# Substitutions in a nanobody against a low molecular weight phosphatase

A loop phenylalanine was the landmark of this site on the target, a low molecular weight phosphatase family protein, and shared the surface with aliphatic side chains and several aspartates. All structures and binding outcomes here were computed from models of the complex, not measured.

Target: MKKKINVLFVCIANSCRSQMAEALFNELASNYAVDATAASAGTVPADDVNPSALKVLKELNIDHHSDPKILSDEMMSEADVIISMGCMASDFCPVTFIPKTQDWRINDPVSHPIEKFREVRDVIKEKVDILLQELSKSEK

Starting nanobody: EVQLVESGGGLVQPGRSLTLSCAASGFARSTLIQGWYRQAPGKQRELVAAINRQSTYYADSVKGRFTISRDNAKNSIYLQMNSLRPEDTALYYCAAIIRKKQRRYWGQGTQVTVSS

Predicted starting complex, target first:
């Protein structure tokens, strides 16, 4: 049986950082020898994805079509890897004590100029590439 | 069913304060996350502040100026808004989230206008 790896990106609003991570992960996964997919969720989701986040993804030719989602216990249980964008430091995020959770501590670009969104996108892209490399090495 | 009723909106001058209230009725449980969102004209609705049993969250644009609190005896949350700016002008919505049901409930909103 071929193992499919489920990755879950979490932040509070699920409008910017975790959405960009989901989009970048799913776009880049085909470049690696791994069967993996990503989703994202928020503990207190926004109504919509941040327009600047969509814009900076579009600059990389990524057309992201997802909505902010409420983080559920089922999502956390089904994920093989959980990545917090930085909410674990606040204790507001229920993933803090789950052993399969990593904290990437990505700066929040909201309320900053578009250049901050590009910087955050590029940091996330690098971390996604590293994660995909690591996942491709763990084949069974 | 969960119902949420906001109050406390109004017209205030820049630099002044306002307190919003949200009374909840229905099935408010201990795992309930409550919060305030706002929607300025022509903009998307954005999260402003949230509270659960143990922690609070604030959007960067309001940190240090806004404080969320909860009174469990009255089944109510509050948003203390200090040092108000014209950019805080918006329709403010109370929200409640039941994570286990993946449900979010909205109030009808209360208008806050910050103007000279």
């Amino acid at each position: 049986m071929k193992k499919k790896i489920n990755v879950l990106f979490v932040c509070i609003a699920n409008s910017c950082r975790s959405q960009m991570a989901e989009a970048l992960f799913n776009e880049l996964a085909s470049n690696y020898a791994v069967d993996a997919t990503a989703a994202s969720a928020g503990t207190v989701p926004a109504d919509d994805v941040n327009p600047s986040a969509l814009k900076v993804l579009k600059e990389l030719n990524i057309d992201h079509h997802s909505d902010p989602k409420i983080l559920s216990d089922e999502m956390m249980s089904e994920a093989d890897v959980i990545i917090s964008m930085g909410c674990m430091a606040s204790d507001f995020c229920p993933v803090t004590f789950i052993p399969k959770t990593q904290d990437w501590r990505i700066n929040d670009p909201v309320s900053h100029p578009i250049e901050k969104f590009r910087e955050v996108r590029d940091v996330i892209k690098e971390k996604v590439d590293i994660l995909l490399q690591e996942l491709s090495k763990s084949e069974k | 069913e969960v119902q949420l009723v906001e109050s406390g909106g109004g017209l205030v001058q820049p630099g002044r304060s306002l307190t919003l209230s949200c009374a909840a009725s229905g099935f408010a449980r201990s795992t309930l996350i409550q919060g305030w969102y706002r929607q300025a004209p022509g903009k998307q609705r954005e999260l402003v502040a949230a509270i659960n049993r143990q922690s609070t969250y604030y959007a960067d644009s309001v940190k240090g100026r806004f404080t969320i609190s909860r009174d469990n005896a009255k089944n109510s949350i509050y948003l203390q808004m200090n040092s108000l700016r014209p950019e805080d002008t918006a329709l403010y919505y109370c929200a409640a989230i039941i994570r286990k049901k993946q449900r979010r409930y909205w109030g009808q909103g209360t208008q806050v206008t910050v103007s000279s």

Numbering runs sequentially along each chain, without an antibody scheme. At the outset, binder Ile33, Ala50, Asn52 and Tyr57 surrounded target Phe92, while framework and CDR3 residues met target Val44 and Asp47. Each candidate carried substitutions in the binder and was compared with the best design so far, the working design.

1. Arg99 to Asn replaced a CDR3 residue that lay against target Leu71 and formed a salt bridge with target Asp73. This candidate was expected to bind more weakly than the working design. It could not be placed reliably, but a short, neutral amide presumably could not maintain the ion pair.

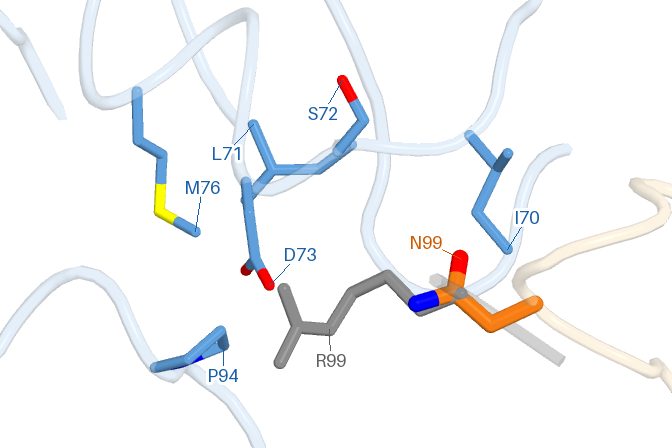
Arg99 to Asn, with the old side chain in gray, the new one in orange and target residues, including Leu71 and Asp73, in blue. Here and below, any dashes link polar atoms that lie close in one sampled model; the description keeps to bonds found in a majority of the models.

2. Asn52 to Ile changed a CDR2 residue resting on target Phe92. The candidate showed a predicted loss of affinity. Its pose was uncertain, though the result suggested that hydrophobicity alone was not enough beside that ring.

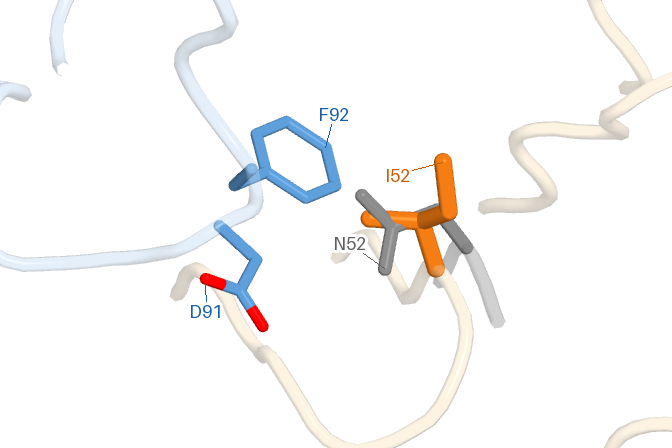
Asn52 to Ile, with target Asp91 and Phe92.

3. Ser55 to His enlarged a CDR2 residue that only grazed target Ser90, Asp91 and Phe92. Engagement with the target was predicted to be impaired. No dependable pose emerged; an imidazole may have been too bulky so near the target loop.

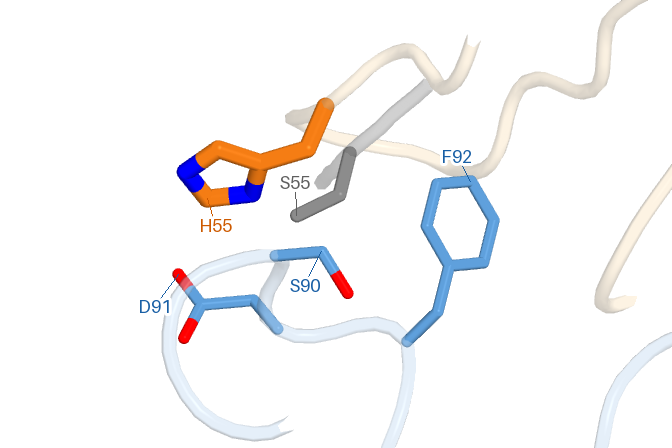
Ser55 to His, with target Ser90, Asp91 and Phe92.

4. Arg104 to Ser removed a CDR3 side chain that hydrogen-bonded to the backbone of target Pro45 and paired with target Asp47. The substitution compromised predicted affinity. The geometry was unresolved, but serine probably lacked the reach and charge for those interactions.

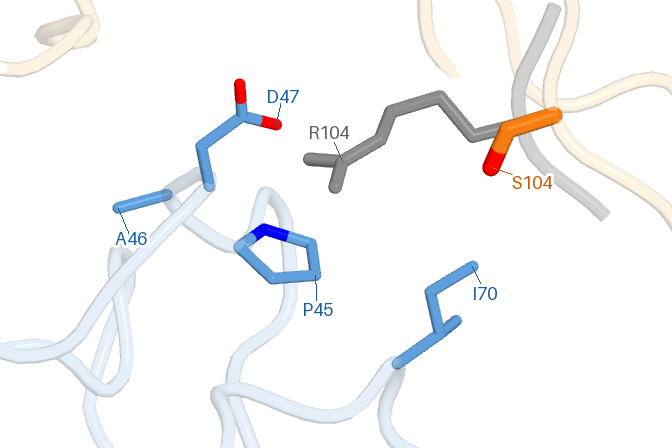
Arg104 to Ser, laid onto the earlier design's pose, with target Pro45 and Asp47.

5. Ser55 to Asn and Arg99 to Lys came together, one at the edge of the target's Phe92 loop, the other at the salt bridge to target Asp73. The prediction was a worse binder. With two changes and no trustworthy pose, neither could be blamed individually.

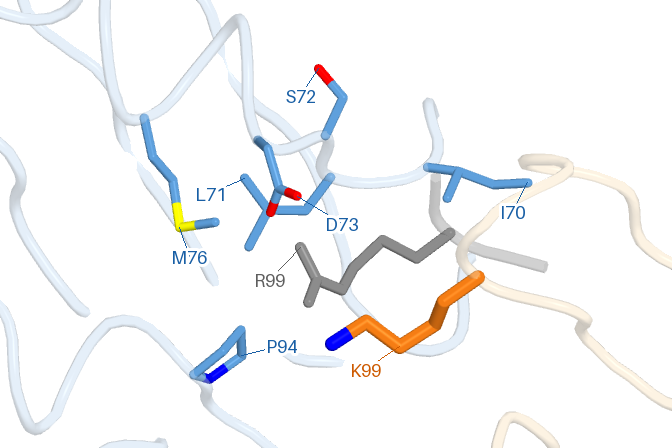
Arg99 to Lys, with target Leu71 and Asp73.

6. Ile51 to Arg in CDR2 and Arg103 to Ser in CDR3 altered residues that brushed target Phe92 and Ile70, respectively. The modelled interface was less favorable than the working design's. The binder's placement was uncertain and the two effects could not be separated, so the cause stayed open.

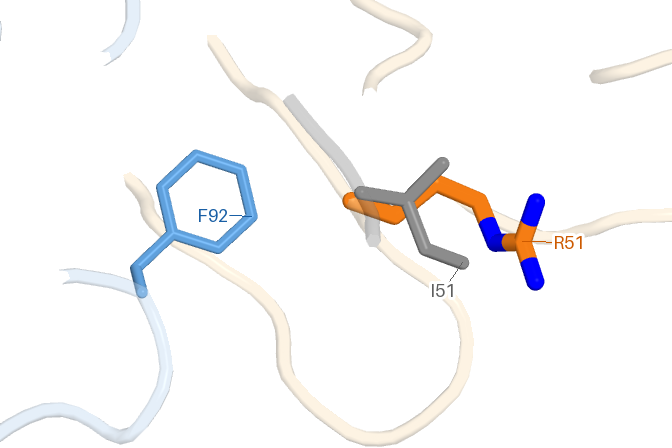
Ile51 to Arg, with target Phe92.

7. Asn52 to Phe put an aromatic ring where the amide had met target Phe92. This candidate was expected to bind more tightly, and it became the working design. Phe52 lay against both Asp91 and Phe92 of the target. That aspartate also gained a contact with binder Arg53 and hydrogen bonds from the backbones of binder Gln54 and Ser55. A flat ring apparently settled CDR2 against this loop in a way that branched isoleucine had not.

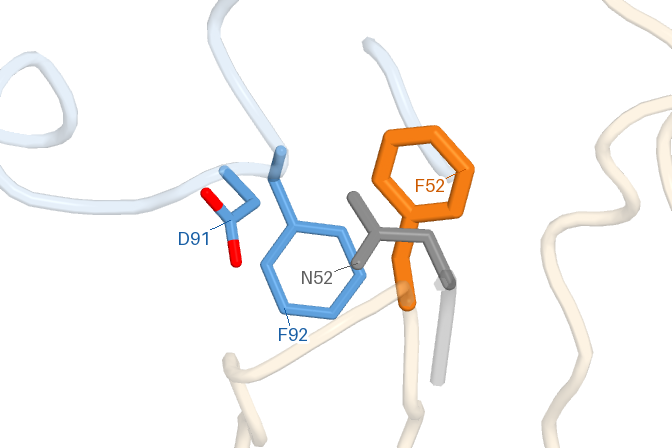
Asn52 to Phe, with target Asp91 and Phe92.

8. Arg104 to Met exchanged the partner of target Pro45 and Asp47 for a long, neutral side chain. The candidate showed a large loss of predicted affinity. It had no reliable pose, but taken with the serine result, this suggested that length could not stand in for the charged, hydrogen-bonding guanidinium group.

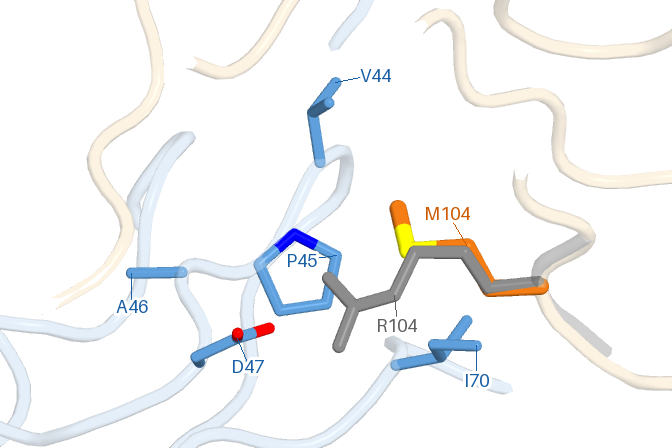
Arg104 to Met, laid onto the earlier design's pose, with target Pro45 and Asp47.

9. Ile51 to Leu moved a branch point in a residue with only marginal contact to target Phe92. Engagement was predicted to be severely impaired. No clear pose was available to explain this; isoleucine may have supported the shape of CDR2 from within the nanobody.

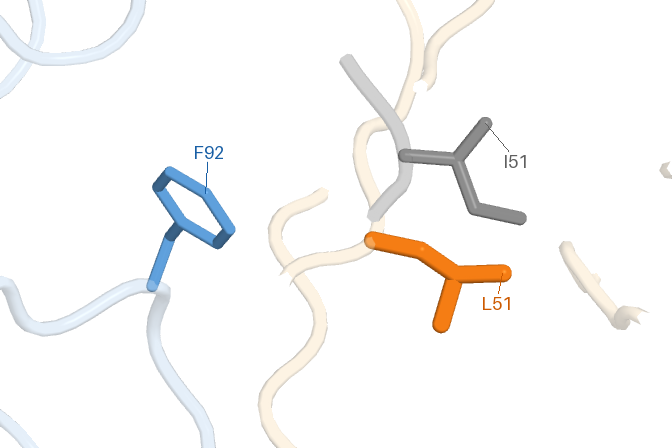
Ile51 to Leu, with target Phe92.

10. Arg29 to Val and Gln34 to Met changed two CDR1 residues, neither in steady contact with the target. The pair greatly boosted computed affinity, and both were carried forward. The new side chains made no lasting contact either, but binder Ile33 now pressed against target Val44, and binder Asp60 hydrogen-bonded to target His112. An indirect effect on the nanobody's own packing was plausible, though neither substitution could be credited alone.

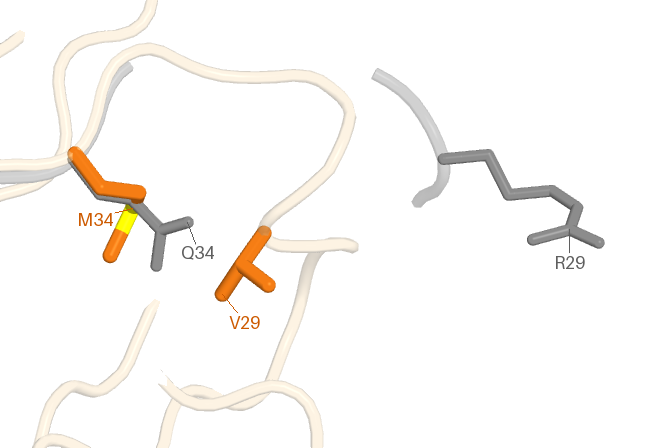
Arg29 to Val and Gln34 to Met, with the old binder laid onto the new pose and no target residue near enough to draw.

11. Arg99 to Lys, now on its own, kept a positive charge at the position touching target Leu71 and Asp73. The prediction was a far worse binder. Lysine lost both contacts and merely skimmed target Pro94, while binder Ile33 parted from target Val44. Charge alone seemed insufficient, perhaps because the salt bridge needed arginine's longer reach and forked tip.

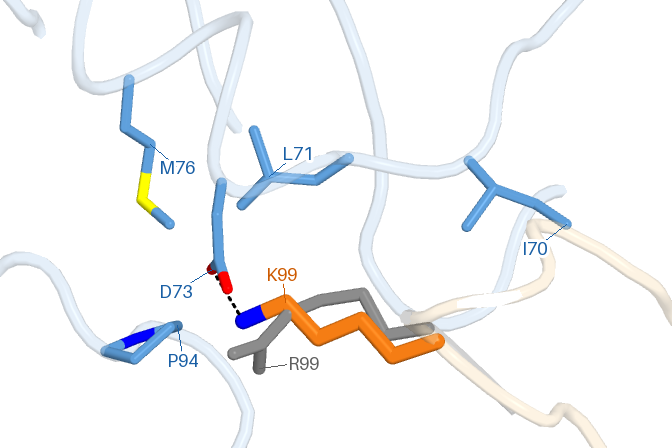
Arg99 to Lys, with target Leu71, Asp73 and Pro94.

12. Gln102 to Arg added charge at a CDR3 position lying against target Ser72. The modelled interface was poorer than the working design's. Arginine kept that contact but found no salt bridge, and the hydrogen bond from binder Asp60 to target His112 disappeared. The extra charge apparently offered nothing in return.

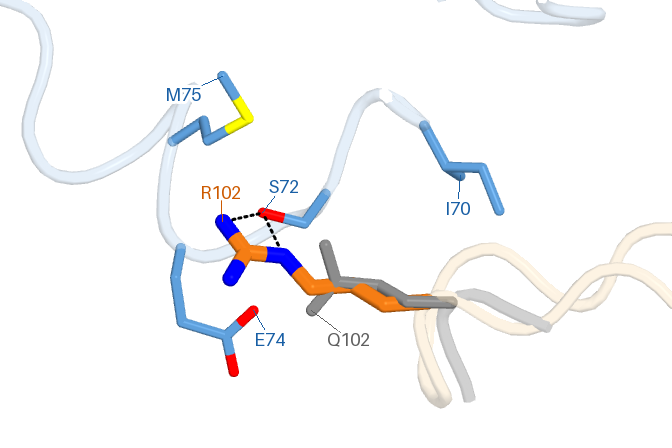
Gln102 to Arg, with target Ile70, Ser72 and Glu74.

13. Arg103 to Lys shortened a residue that scarcely reached target Ile70. This candidate was expected to bind more tightly and became the working design. Lysine remained just as peripheral, but neighboring Gln102 gained a hydrogen bond to the backbone of target Leu71, while binder Ile33 lost its contact with target Val44. The benefit may have come from a small adjustment of CDR3.

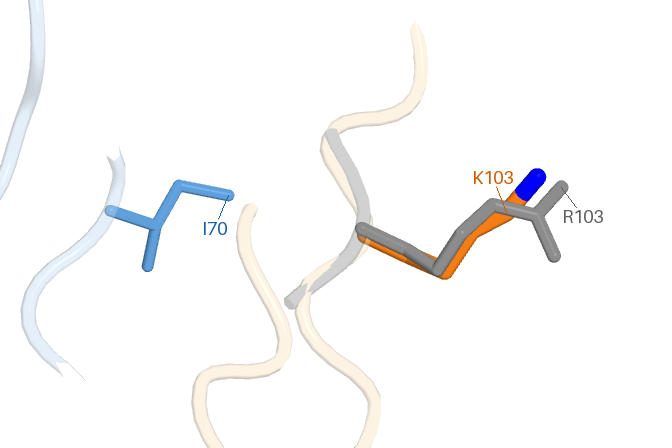
Arg103 to Lys, with target Ile70.

14. Leu32 to Tyr introduced a ring at a CDR1 position with no persistent target contact. The candidate showed a loss of predicted affinity. Tyrosine did not engage the target either, although binder Ile33 and Arg104 gained packing against target Val44 and Pro45, respectively. These contacts did not explain the loss.

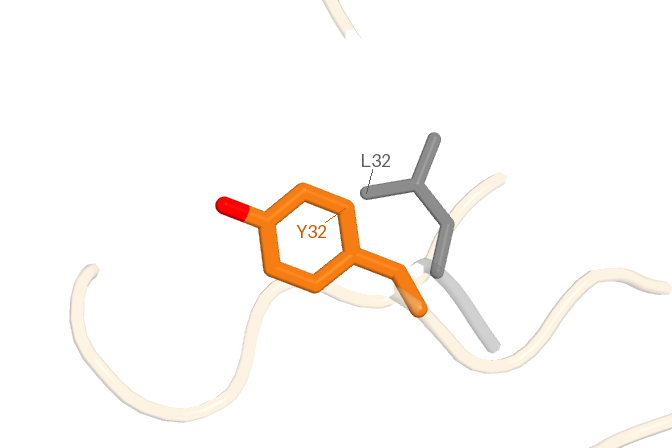
Leu32 to Tyr, with no target residue near enough to draw.

15. Phe52 to Met swapped the ring lying against target Asp91 and Phe92 for a flexible hydrophobic chain. Engagement was predicted to be greatly impaired. Methionine still touched target Phe92, but binder Ile33 no longer did. Target Asp91 lost its packing with binder positions 52 and 53 and its hydrogen bond from the binder's Ser55 backbone, supporting the idea that the ring organized its neighbors.

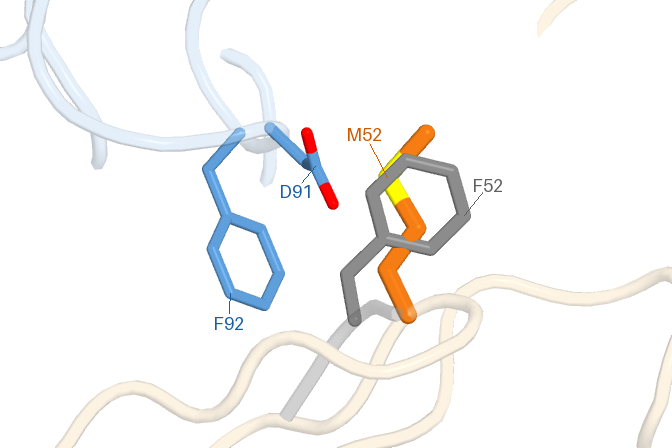
Phe52 to Met, with target Asp91 and Phe92.

16. Gln102 to Met replaced an amide that touched target Ile70 and Ser72 and hydrogen-bonded to the backbone of target Leu71. The substitution reduced computed affinity. Methionine preserved the packing but not the hydrogen bond, and a salt bridge between binder Lys100 and target Asp73 also went. The amide probably helped hold this stretch of CDR3 in place.

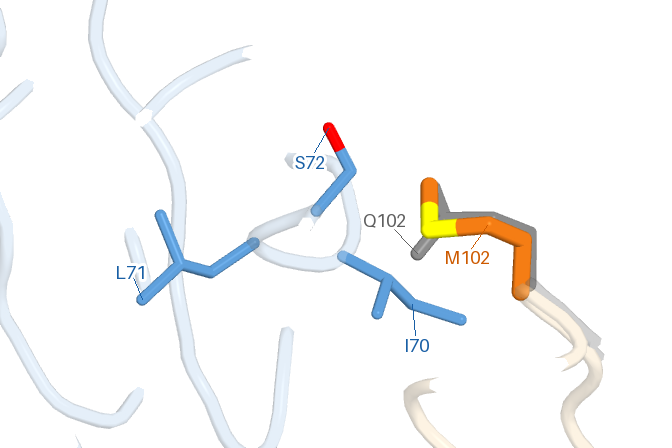
Gln102 to Met, with target Ile70, Leu71 and Ser72.

17. Phe52 to Arg placed a positive charge where the ring met target Asp91 and Phe92. The prediction was a much worse binder. Arginine touched both and hydrogen-bonded to the aspartate's backbone, but formed no salt bridge. In CDR3, Lys100 lost target Asp73, and Gln102 shifted its hydrogen bond from the backbone of target Leu71 to that of Ile70. Without the ring, the whole binder may have sat differently.

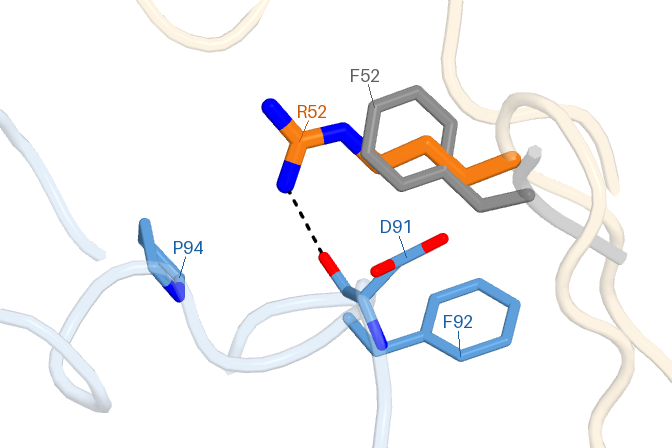
Phe52 to Arg, with target Asp91, Phe92 and Pro94.

18. Arg99 to Leu put a nonpolar side chain in place of the partner of target Leu71 and Asp73. The modelled interface was far less favorable than the working design's. Leucine rested on target Thr43 instead, binder Ile97 lost target Ile70, and binder Gln102 again switched its hydrogen bond from target Leu71 to Ile70. Like asparagine and lysine, leucine seemed unable to anchor CDR3 as arginine had.

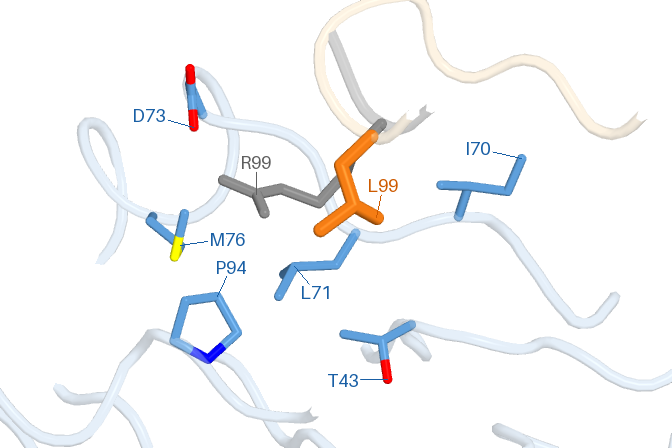
Arg99 to Leu, with target Thr43, Leu71 and Asp73.

The best design overall was candidate 13, which combined Arg29 to Val, Gln34 to Met, Asn52 to Phe and Arg103 to Lys. It was predicted to bind far better than the starting nanobody, and its interface was modelled with confidence.

Final nanobody: EVQLVESGGGLVQPGRSLTLSCAASGFAVSTLIMGWYRQAPGKQRELVAAIFRQSTYYADSVKGRFTISRDNAKNSIYLQMNSLRPEDTALYYCAAIIRKKQKRYWGQGTQVTVSS

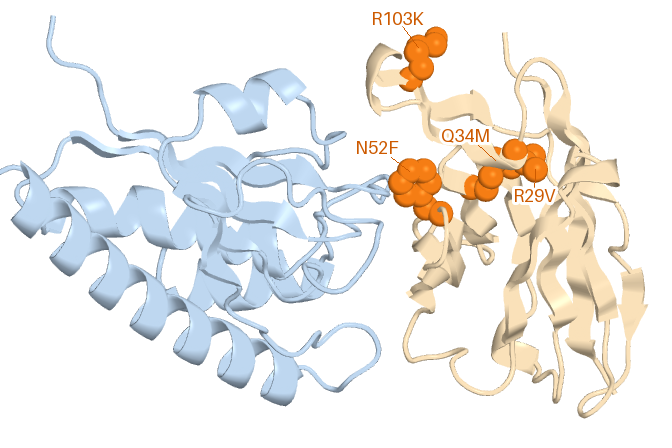
The whole final complex, with the target in pale blue, the binder in pale orange and the side chains that differ from the start as orange spheres.

The predictions favored an aromatic ring at binder position 52, facing target Asp91 and Phe92, with a small serine at 55 hydrogen-bonding to that aspartate. In CDR3 they favored arginine at 99 for target Asp73, arginine at 104 for target Asp47 and the Pro45 backbone, and glutamine at 102 for the target's Leu71 backbone. Binder Ile33, Leu47, Ala50, Tyr57 and Ile97 supplied hydrophobic packing around target Val44 and Phe92, although none was varied.

Away from the main contacts, the models preferred Ile51, Leu32, Lys103 and the Val29 and Met34 pair in the binder. They argued against replacing either anchoring arginine, trading the ring at 52 for a nonaromatic side chain, or enlarging Ser55. They also gave reason for care with conservative substitutions, since Arg99 to Lys and Ile51 to Leu both brought large predicted losses.